The surface this antibody covers is a patch of strands and loops on a DUF4258 domain-containing protein from Alphaproteobacteria, with many acidic side chains among a few greasy and basic ones.

Target sequence: MKPIVFAPQAPFKIAQRRLWSTWVERCVRQPDWIENDPTDPTVERRFAVIPEHDARVLRVAVRETEREFFVISAFFDRGARKRHAAKHL

Starting antibody variable domains: VH: QVQLVESGGGVVQPGRSLRLSCASSGFTVSDADIHWVRQPPGKGLEWVAFIKLGRGNKYYSDSVKGRFTISRDNSKNTVYLQMNSLRAEDTALYYCARLAIDRFGPEGLDYWGQGTLVTVSS VL: EIVLTQSPSSLSASVQDRVTITCRASQVVDKFLAWFQQKPGKAPKLLIYAADNLQSGVPSRFRGSGSGTDFTLTISSLQPEDFATYYCQQLGSNTSTFGGGTKVDIK

Folding the sequences together gives this model.
Amino acid sequence: MKPIVFAPQAPFKIAQRRLWSTWVERCVRQPDWIENDPTDPTVERRFAVIPEHDARVLRVAVRETEREFFVISAFFDRGARKRHAAKHL
Amino acid sequence: QVQLVESGGGVVQPGRSLRLSCASSGFTVSDADIHWVRQPPGKGLEWVAFIKLGRGNKYYSDSVKGRFTISRDNSKNTVYLQMNSLRAEDTALYYCARLAIDRFGPEGLDYWGQGTLVTVSS
Amino acid sequence: EIVLTQSPSSLSASVQDRVTITCRASQVVDKFLAWFQQKPGKAPKLLIYAADNLQSGVPSRFRGSGSGTDFTLTISSLQPEDFATYYCQQLGSNTSTFGGGTKVDIK
Repeated sequence: MKPIVFAPQAPFKIAQRRLWSTWVERCVRQPDWIENDPTDPTVERRFAVIPEHDARVLRVAVRETEREFFVISAFFDRGARKRHAAKHL
Repeated sequence: QVQLVESGGGVVQPGRSLRLSCASSGFTVSDADIHWVRQPPGKGLEWVAFIKLGRGNKYYSDSVKGRFTISRDNSKNTVYLQMNSLRAEDTALYYCARLAIDRFGPEGLDYWGQGTLVTVSS
Repeated sequence: EIVLTQSPSSLSASVQDRVTITCRASQVVDKFLAWFQQKPGKAPKLLIYAADNLQSGVPSRFRGSGSGTDFTLTISSLQPEDFATYYCQQLGSNTSTFGGGTKVDIK
């Protein structure tokens, strides 16, 4: 199982760090859906609905390599559910 | 060490099909992007398709999209190129090559096979 | 698809000449550009990746530069083994492309 590694500049909330790391790991390993990054073909945007946080959608930008999942950014994306639904109509 | 070996080339008539194989050794084939690149005799390099590491998203050039299918069999450490509805312009030496990716992005096609020749003629 | 235009398509040069080859992309590819050398009957050999990184085992007389859309391969002092065809490749899209090639011949 590849380790998950965070970029130094990845935005994280200190007060929720343990839950945040758990949610990011779930999103990376078991995403609800995936999109390509529009500017970097080696990067994926992985999305997960987080029931424990009002069913908000967590978006994680990650690069998978031979050795790791490298997390570039993570945040709640308020528009993600609507954009995903529009693509599947 | 790292080695890629193409096979399955040959002479076929237009409209027929061929399947090329890219047998990999020295690395796990699902840990790297695997690309097909072709070169018509006496001409330049043309990118054909790739299958992405991990979950295996597939991408094709406009010239082959809808006719060619790339696939991967992890149990055989092999990538395939299924070529349907072949045309004279598909005549080329077909290489497979490995793209290394680190945490900062793609490095490049660092290992290549020696190619397998596909000739499409009447 | 992103079109890569290499210039010149061919050139003649003498041993120890400085050789410069350009590659222009029709769209921004950031630094995701590679350079290859190919000799007749051989698979291409990676020289430069990510615009300006020298591949392991490649002589330091090869240098890549550029970003965005304009890229350059420079050979500071051409050697007899450098007579070959050179290609650029963009990896800034999921649909990669190669340049048309530049043949470097003996003058």

Numbering runs sequentially along each chain. All structures and binding effects here are model predictions, and experiments might disagree. Each variant is built on, and compared with, the best design so far, called the template.

Q: Heavy-chain R55 lies against target I34 and forms a salt bridge with E44, near R46, while light-chain L91 grazes target P41. What do heavy-chain R55H and light-chain L91G do?

A: The modelled interaction gets much weaker, and no reliable pose emerges. Histidine is shorter and mostly neutral, so the salt bridge probably goes, though glycine could also loosen its loop.

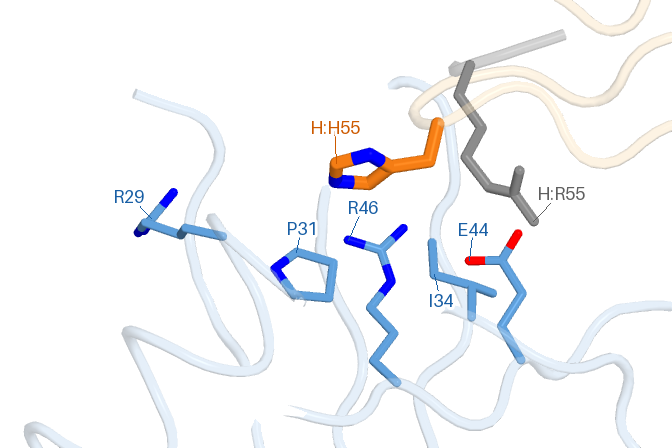
Heavy-chain R55H near target I34, E44 and R46, with the old side chain gray, the new one orange and target residues blue. The close-ups each come from a single predicted structure, whose polar contacts are dashed; the text follows the consensus of the predictions, so the two can differ.

Q: Heavy-chain R103 forms a salt bridge with target E68, rests on F70 and hydrogen-bonds through its backbone to R63. Heavy-chain G105 brushes target T42 and R63. How do R103P and G105Y fare?

A: They leave a far weaker modelled interaction and an uncertain pose. Proline lacks both the charge and a backbone NH, and tyrosine may crowd the space glycine left.

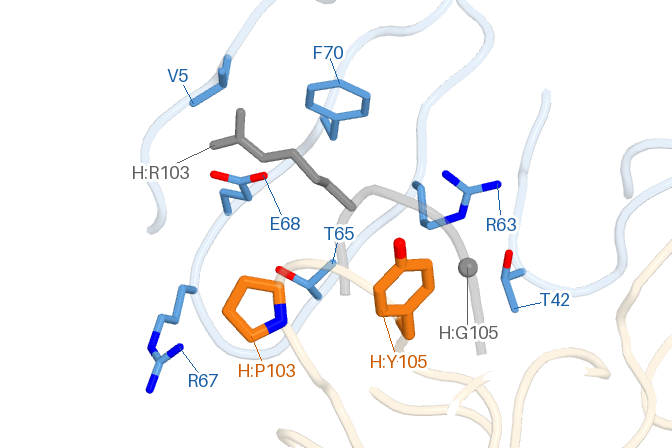
Heavy-chain R103P and G105Y, overlaid on the template's pose, near target R63, E68 and F70.

Q: Light-chain F32 sits against target D40. What happens with F32Y?

A: The modelled interaction gets stronger, and this becomes the template. Tyrosine keeps the ring against D40, hydrogen-bonds to it and also touches target P41. The added hydroxyl likely gives the acid a partner without sacrificing packing.

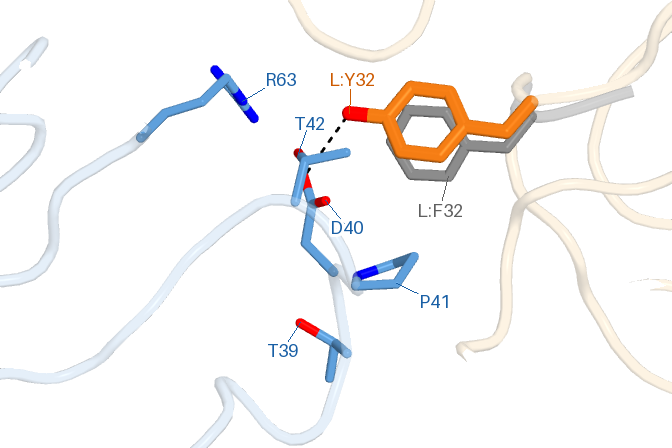
Light-chain F32Y beside target D40 and P41.

Q: With that tyrosine contacting target D40 and P41, what about light-chain Y32S?

A: Now the modelled interaction weakens sharply, with no dependable pose. Serine has a hydroxyl too, but presumably cannot reach as far or replace the ring's packing.

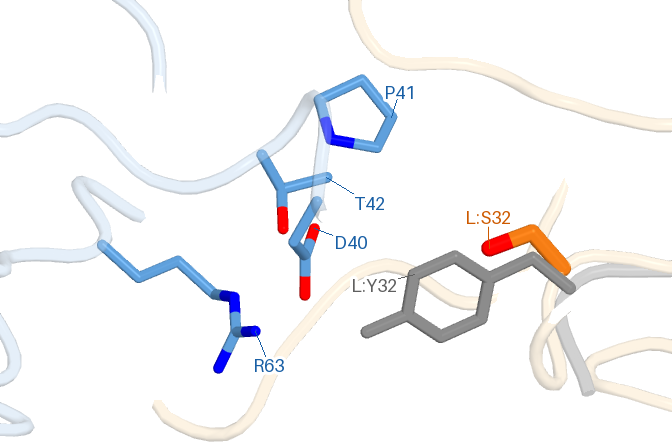
Light-chain Y32S, overlaid on the template's pose, near target D40 and P41.

Q: Light-chain L91 only skims target P41. Does L91I matter?

A: It makes the modelled interaction weaker. Isoleucine still skims P41, but light-chain S93 replaces N94 against that proline, suggesting that the branched side chain shifts the loop.

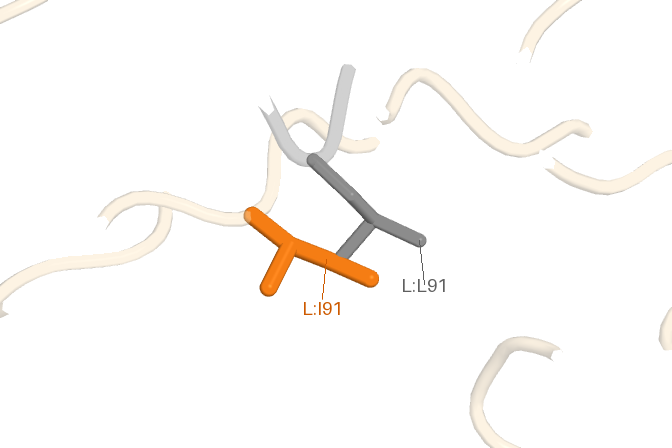
Light-chain L91I in close-up.

Q: Heavy-chain D102, F104 and G105 graze target R63, around R103 and its salt bridge to E68. What comes of D102T, R103K, F104Y and G105R?

A: A much weaker modelled interaction, without a convincing pose. Lysine keeps the charge but not arginine's flat, hydrogen-bonding tip, and an arginine at 105 could repel target R63. No single mutation can be blamed.

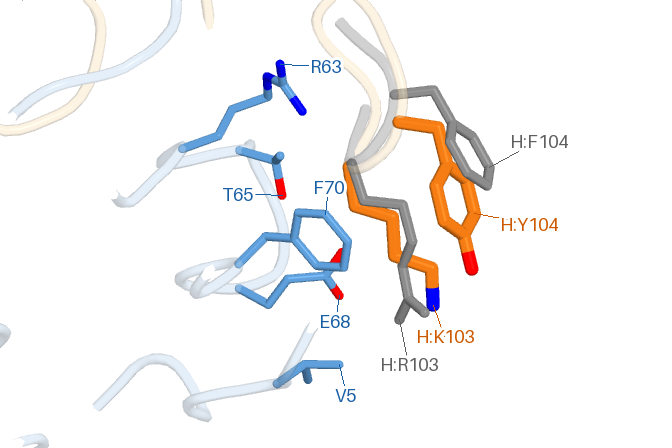
Heavy-chain R103K and F104Y near target R63, E68 and F70.

Q: Heavy-chain K52 hydrogen-bonds to the backbone of target P41, and heavy-chain R55 pairs with target E44. What about K52M with R55Y?

A: The modelled interaction weakens greatly and the pose becomes unreliable. Methionine cannot donate that hydrogen bond and tyrosine cannot form a salt bridge, so either may be responsible.

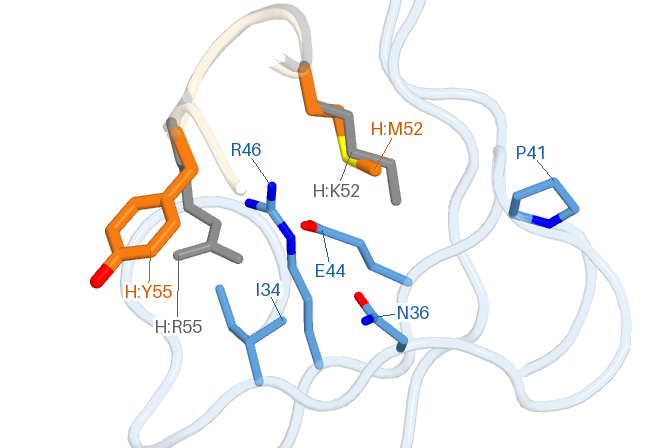
Heavy-chain K52M and R55Y, overlaid on the template's pose, near target I34, P41 and E44.

Q: Heavy-chain K52 and light-chain N94 both contact target P41. How do heavy-chain K52R and light-chain N94F turn out?

A: Together they give a stronger modelled interaction and the next template. Arginine keeps the hydrogen bond, while phenylalanine covers target N36 as well as P41, although heavy-chain Y59 loses its hydrogen bond to N36. Broader packing may explain the gain, but neither mutation is tested alone.

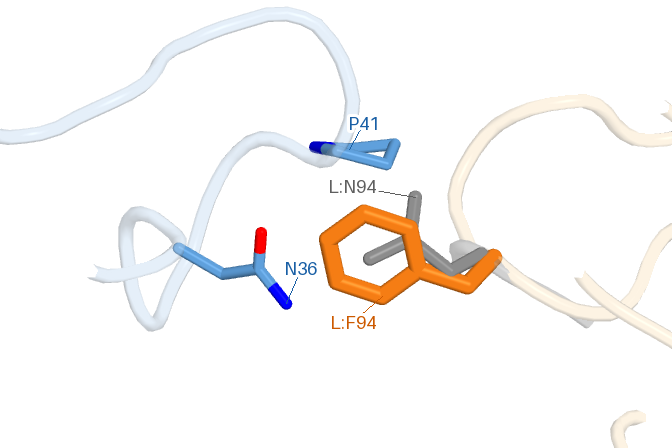
Light-chain N94F beside target N36 and P41.

Q: Heavy-chain R55 and R103 pair with target E44 and E68, heavy-chain I101 rests on target T42 and R63, and light-chain G92 brushes P41. What follows from heavy-chain R55Y, I101F and R103I plus light-chain G92R?

A: The modelled interaction is far weaker, with no trustworthy pose. Removing the charges that face E44 and E68 is a plausible cause, as is the added bulk.

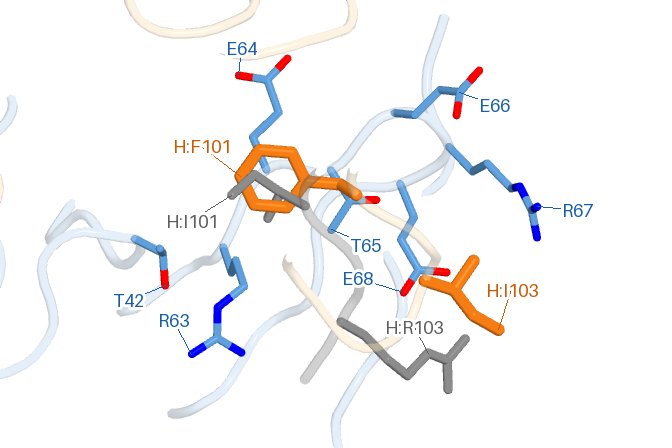
Heavy-chain I101F and R103I, overlaid on the template's pose, near target T42, R63 and E68.

Q: Heavy-chain L53 lies on target E64 and T65, and heavy-chain R103 on target E68 and F70. What do L53I and R103L do?

A: Again the pose is uncertain and the modelled interaction much weaker. Leucine might suit F70 but offers E68 no charge, and L53I could contribute too.

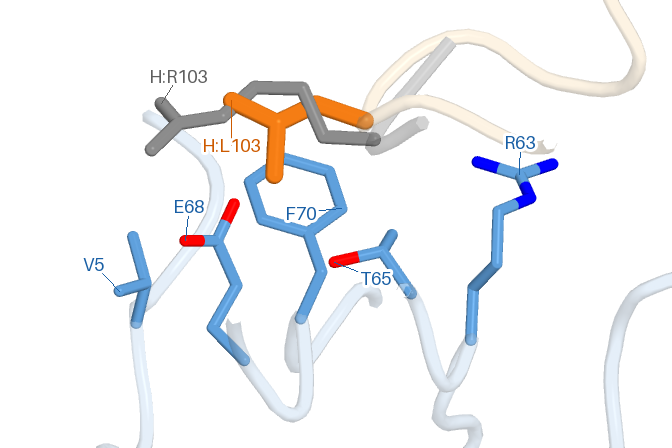
Heavy-chain R103L near target E68 and F70.

Q: Heavy-chain D102, F104 and G105 lightly touch target R63, while light-chain Y32 now hydrogen-bonds to both D40 and R63. What about heavy-chain D102N, F104L and G105A with light-chain Y32R?

A: The result is a much weaker modelled interaction and no settled pose. Arginine could pair with D40, but it gives up the ring and may repel R63. The heavy-chain mutations cloud that reading.

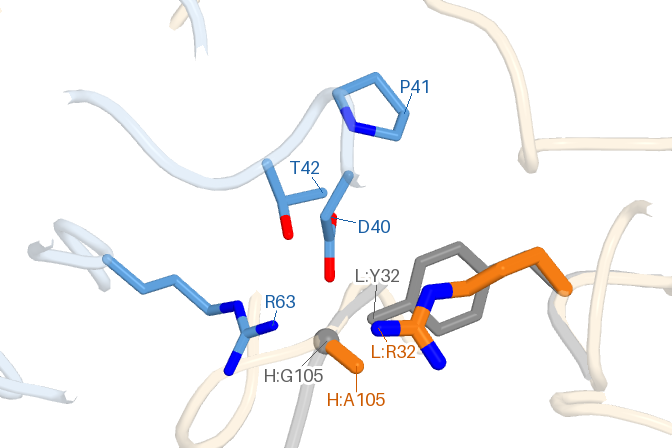
Light-chain Y32R and heavy-chain G105A, overlaid on the template's pose, near target D40 and R63.

Q: Heavy-chain A32 makes no consistent target contact. What does A32Y do?

A: The modelled interaction stays about the same, so the template stands. Tyrosine touches and hydrogen-bonds to target E66, and heavy-chain I101 gains a backbone hydrogen bond there. The contacts do not explain why nothing is gained.

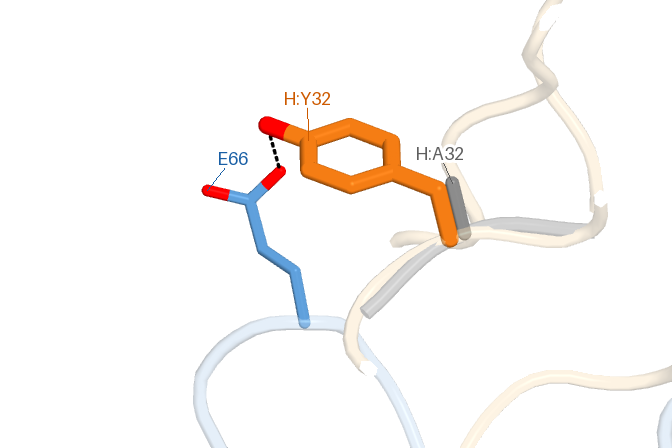
Heavy-chain A32Y beside target E66.

Q: Heavy-chain T28 and light-chain D30 have no steady contacts, while heavy-chain G54 and F104 graze target E64 and R63 respectively. How do heavy-chain T28N, G54R and F104Y fare with light-chain D30K?

A: The modelled interaction gets much stronger, making this the template. Light-chain K30 forms a salt bridge with target D40 and a hydrogen bond to the backbone of T39. Heavy-chain R54 lies against target E64, despite the like charge of K2 nearby, while heavy-chain N28 and Y104 add little contact. Extra positive charge probably suits this acidic surface, though the credit cannot be divided.

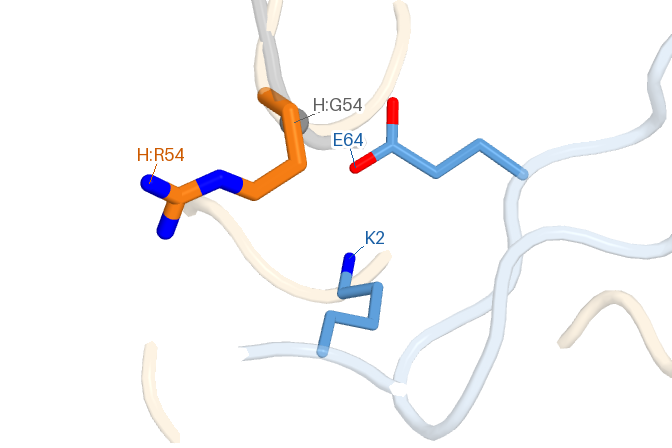
Heavy-chain G54R near target K2 and E64.

Q: Heavy-chain A32 still lacks a steady contact. What does A32Y do on this template?

A: It leaves the modelled interaction essentially unchanged and is not kept. The ring rests on target E66, this time without the hydrogen bond.

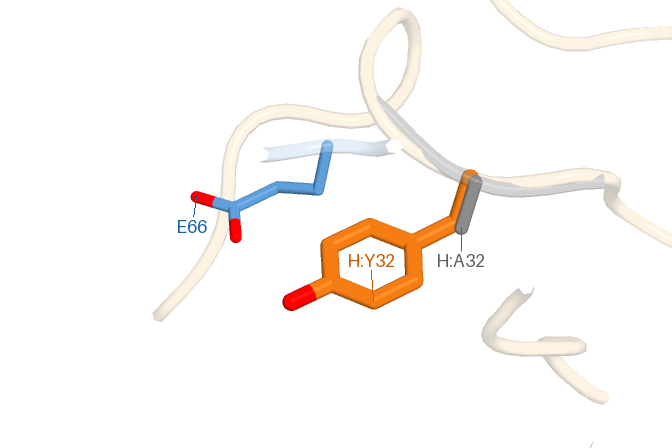
Heavy-chain A32Y next to target E66.

Q: Heavy-chain D102 brushes target R63 and T65, and light-chain F94 covers target N36 and P41. What about heavy-chain D102Y with light-chain F94Y?

A: The modelled interaction strengthens, and both are carried forward. Light-chain Y94 keeps its packing and adds a hydrogen bond to the backbone of target D37. Heavy-chain Y102 remains marginal, and heavy-chain R55 and R103 lose some packing. The new bond may help, but so may removing an acid.

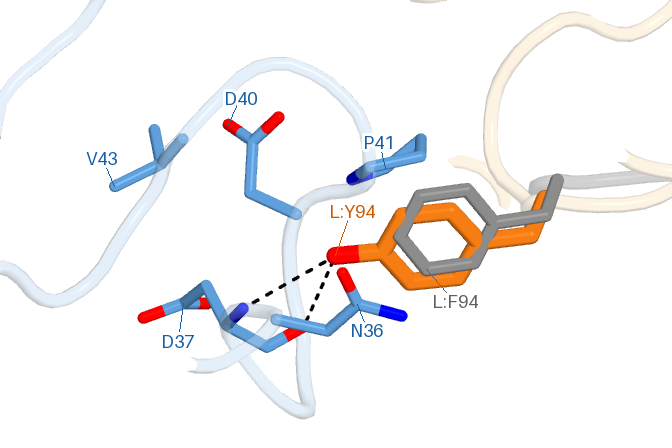
Light-chain F94Y near target N36, D37 and P41.

Q: Heavy-chain Y104 now rests on target F70, and heavy-chain G105 skims target T42 and R63. What happens with Y104H and G105S?

A: The modelled interaction gets weaker, although histidine still meets F70 and light-chain Y94 gains a hydrogen bond to the backbone of target V43. Perhaps the smaller ring packs less well, or the loop needs glycine's flexibility.

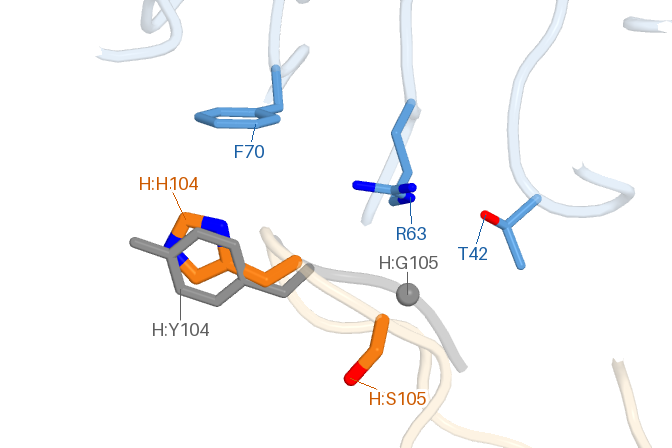
Heavy-chain Y104H and G105S near target T42, R63 and F70.

The best design overall carries heavy-chain T28N, K52R, G54R, D102Y and F104Y with light-chain D30K, F32Y and N94Y. Its modelled interaction is far stronger than the starting design's, and its interface is predicted with confidence.

Final sequence: VH: QVQLVESGGGVVQPGRSLRLSCASSGFNVSDADIHWVRQPPGKGLEWVAFIRLRRGNKYYSDSVKGRFTISRDNSKNTVYLQMNSLRAEDTALYYCARLAIYRYGPEGLDYWGQGTLVTVSS VL: EIVLTQSPSSLSASVQDRVTITCRASQVVKKYLAWFQQKPGKAPKLLIYAADNLQSGVPSRFRGSGSGTDFTLTISSLQPEDFATYYCQQLGSYTSTFGGGTKVDIK

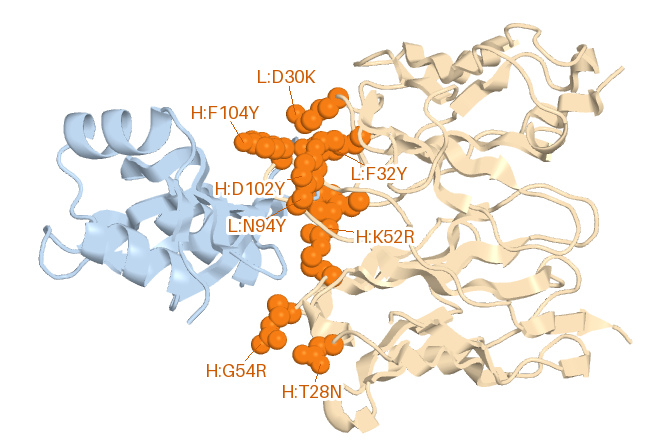
The final complex, with the target pale blue, the antibody pale orange and side chains that differ from the start as orange spheres.

For this target, the predictions favor arginines at heavy-chain 55 and 103, where they pair with target E44 and E68 and lie against I34 and F70. Around the target's D40 and P41 they favor tyrosines at light-chain 32 and 94, which combine packing with hydrogen bonding, plus a hydrogen-bond donor at heavy-chain 52. Basic residues at light-chain 30 and heavy-chain 54 look useful, though they were only tested together, and the K30 salt bridge does not persist in the final model.

The predictions argue against shrinking light-chain Y32 to serine or swapping light-chain L91 for isoleucine. Every variant replacing heavy-chain R55, R103 or G105 also weakens the modelled interaction, although always alongside other mutations. Extra contact with target E66 brings no predicted benefit.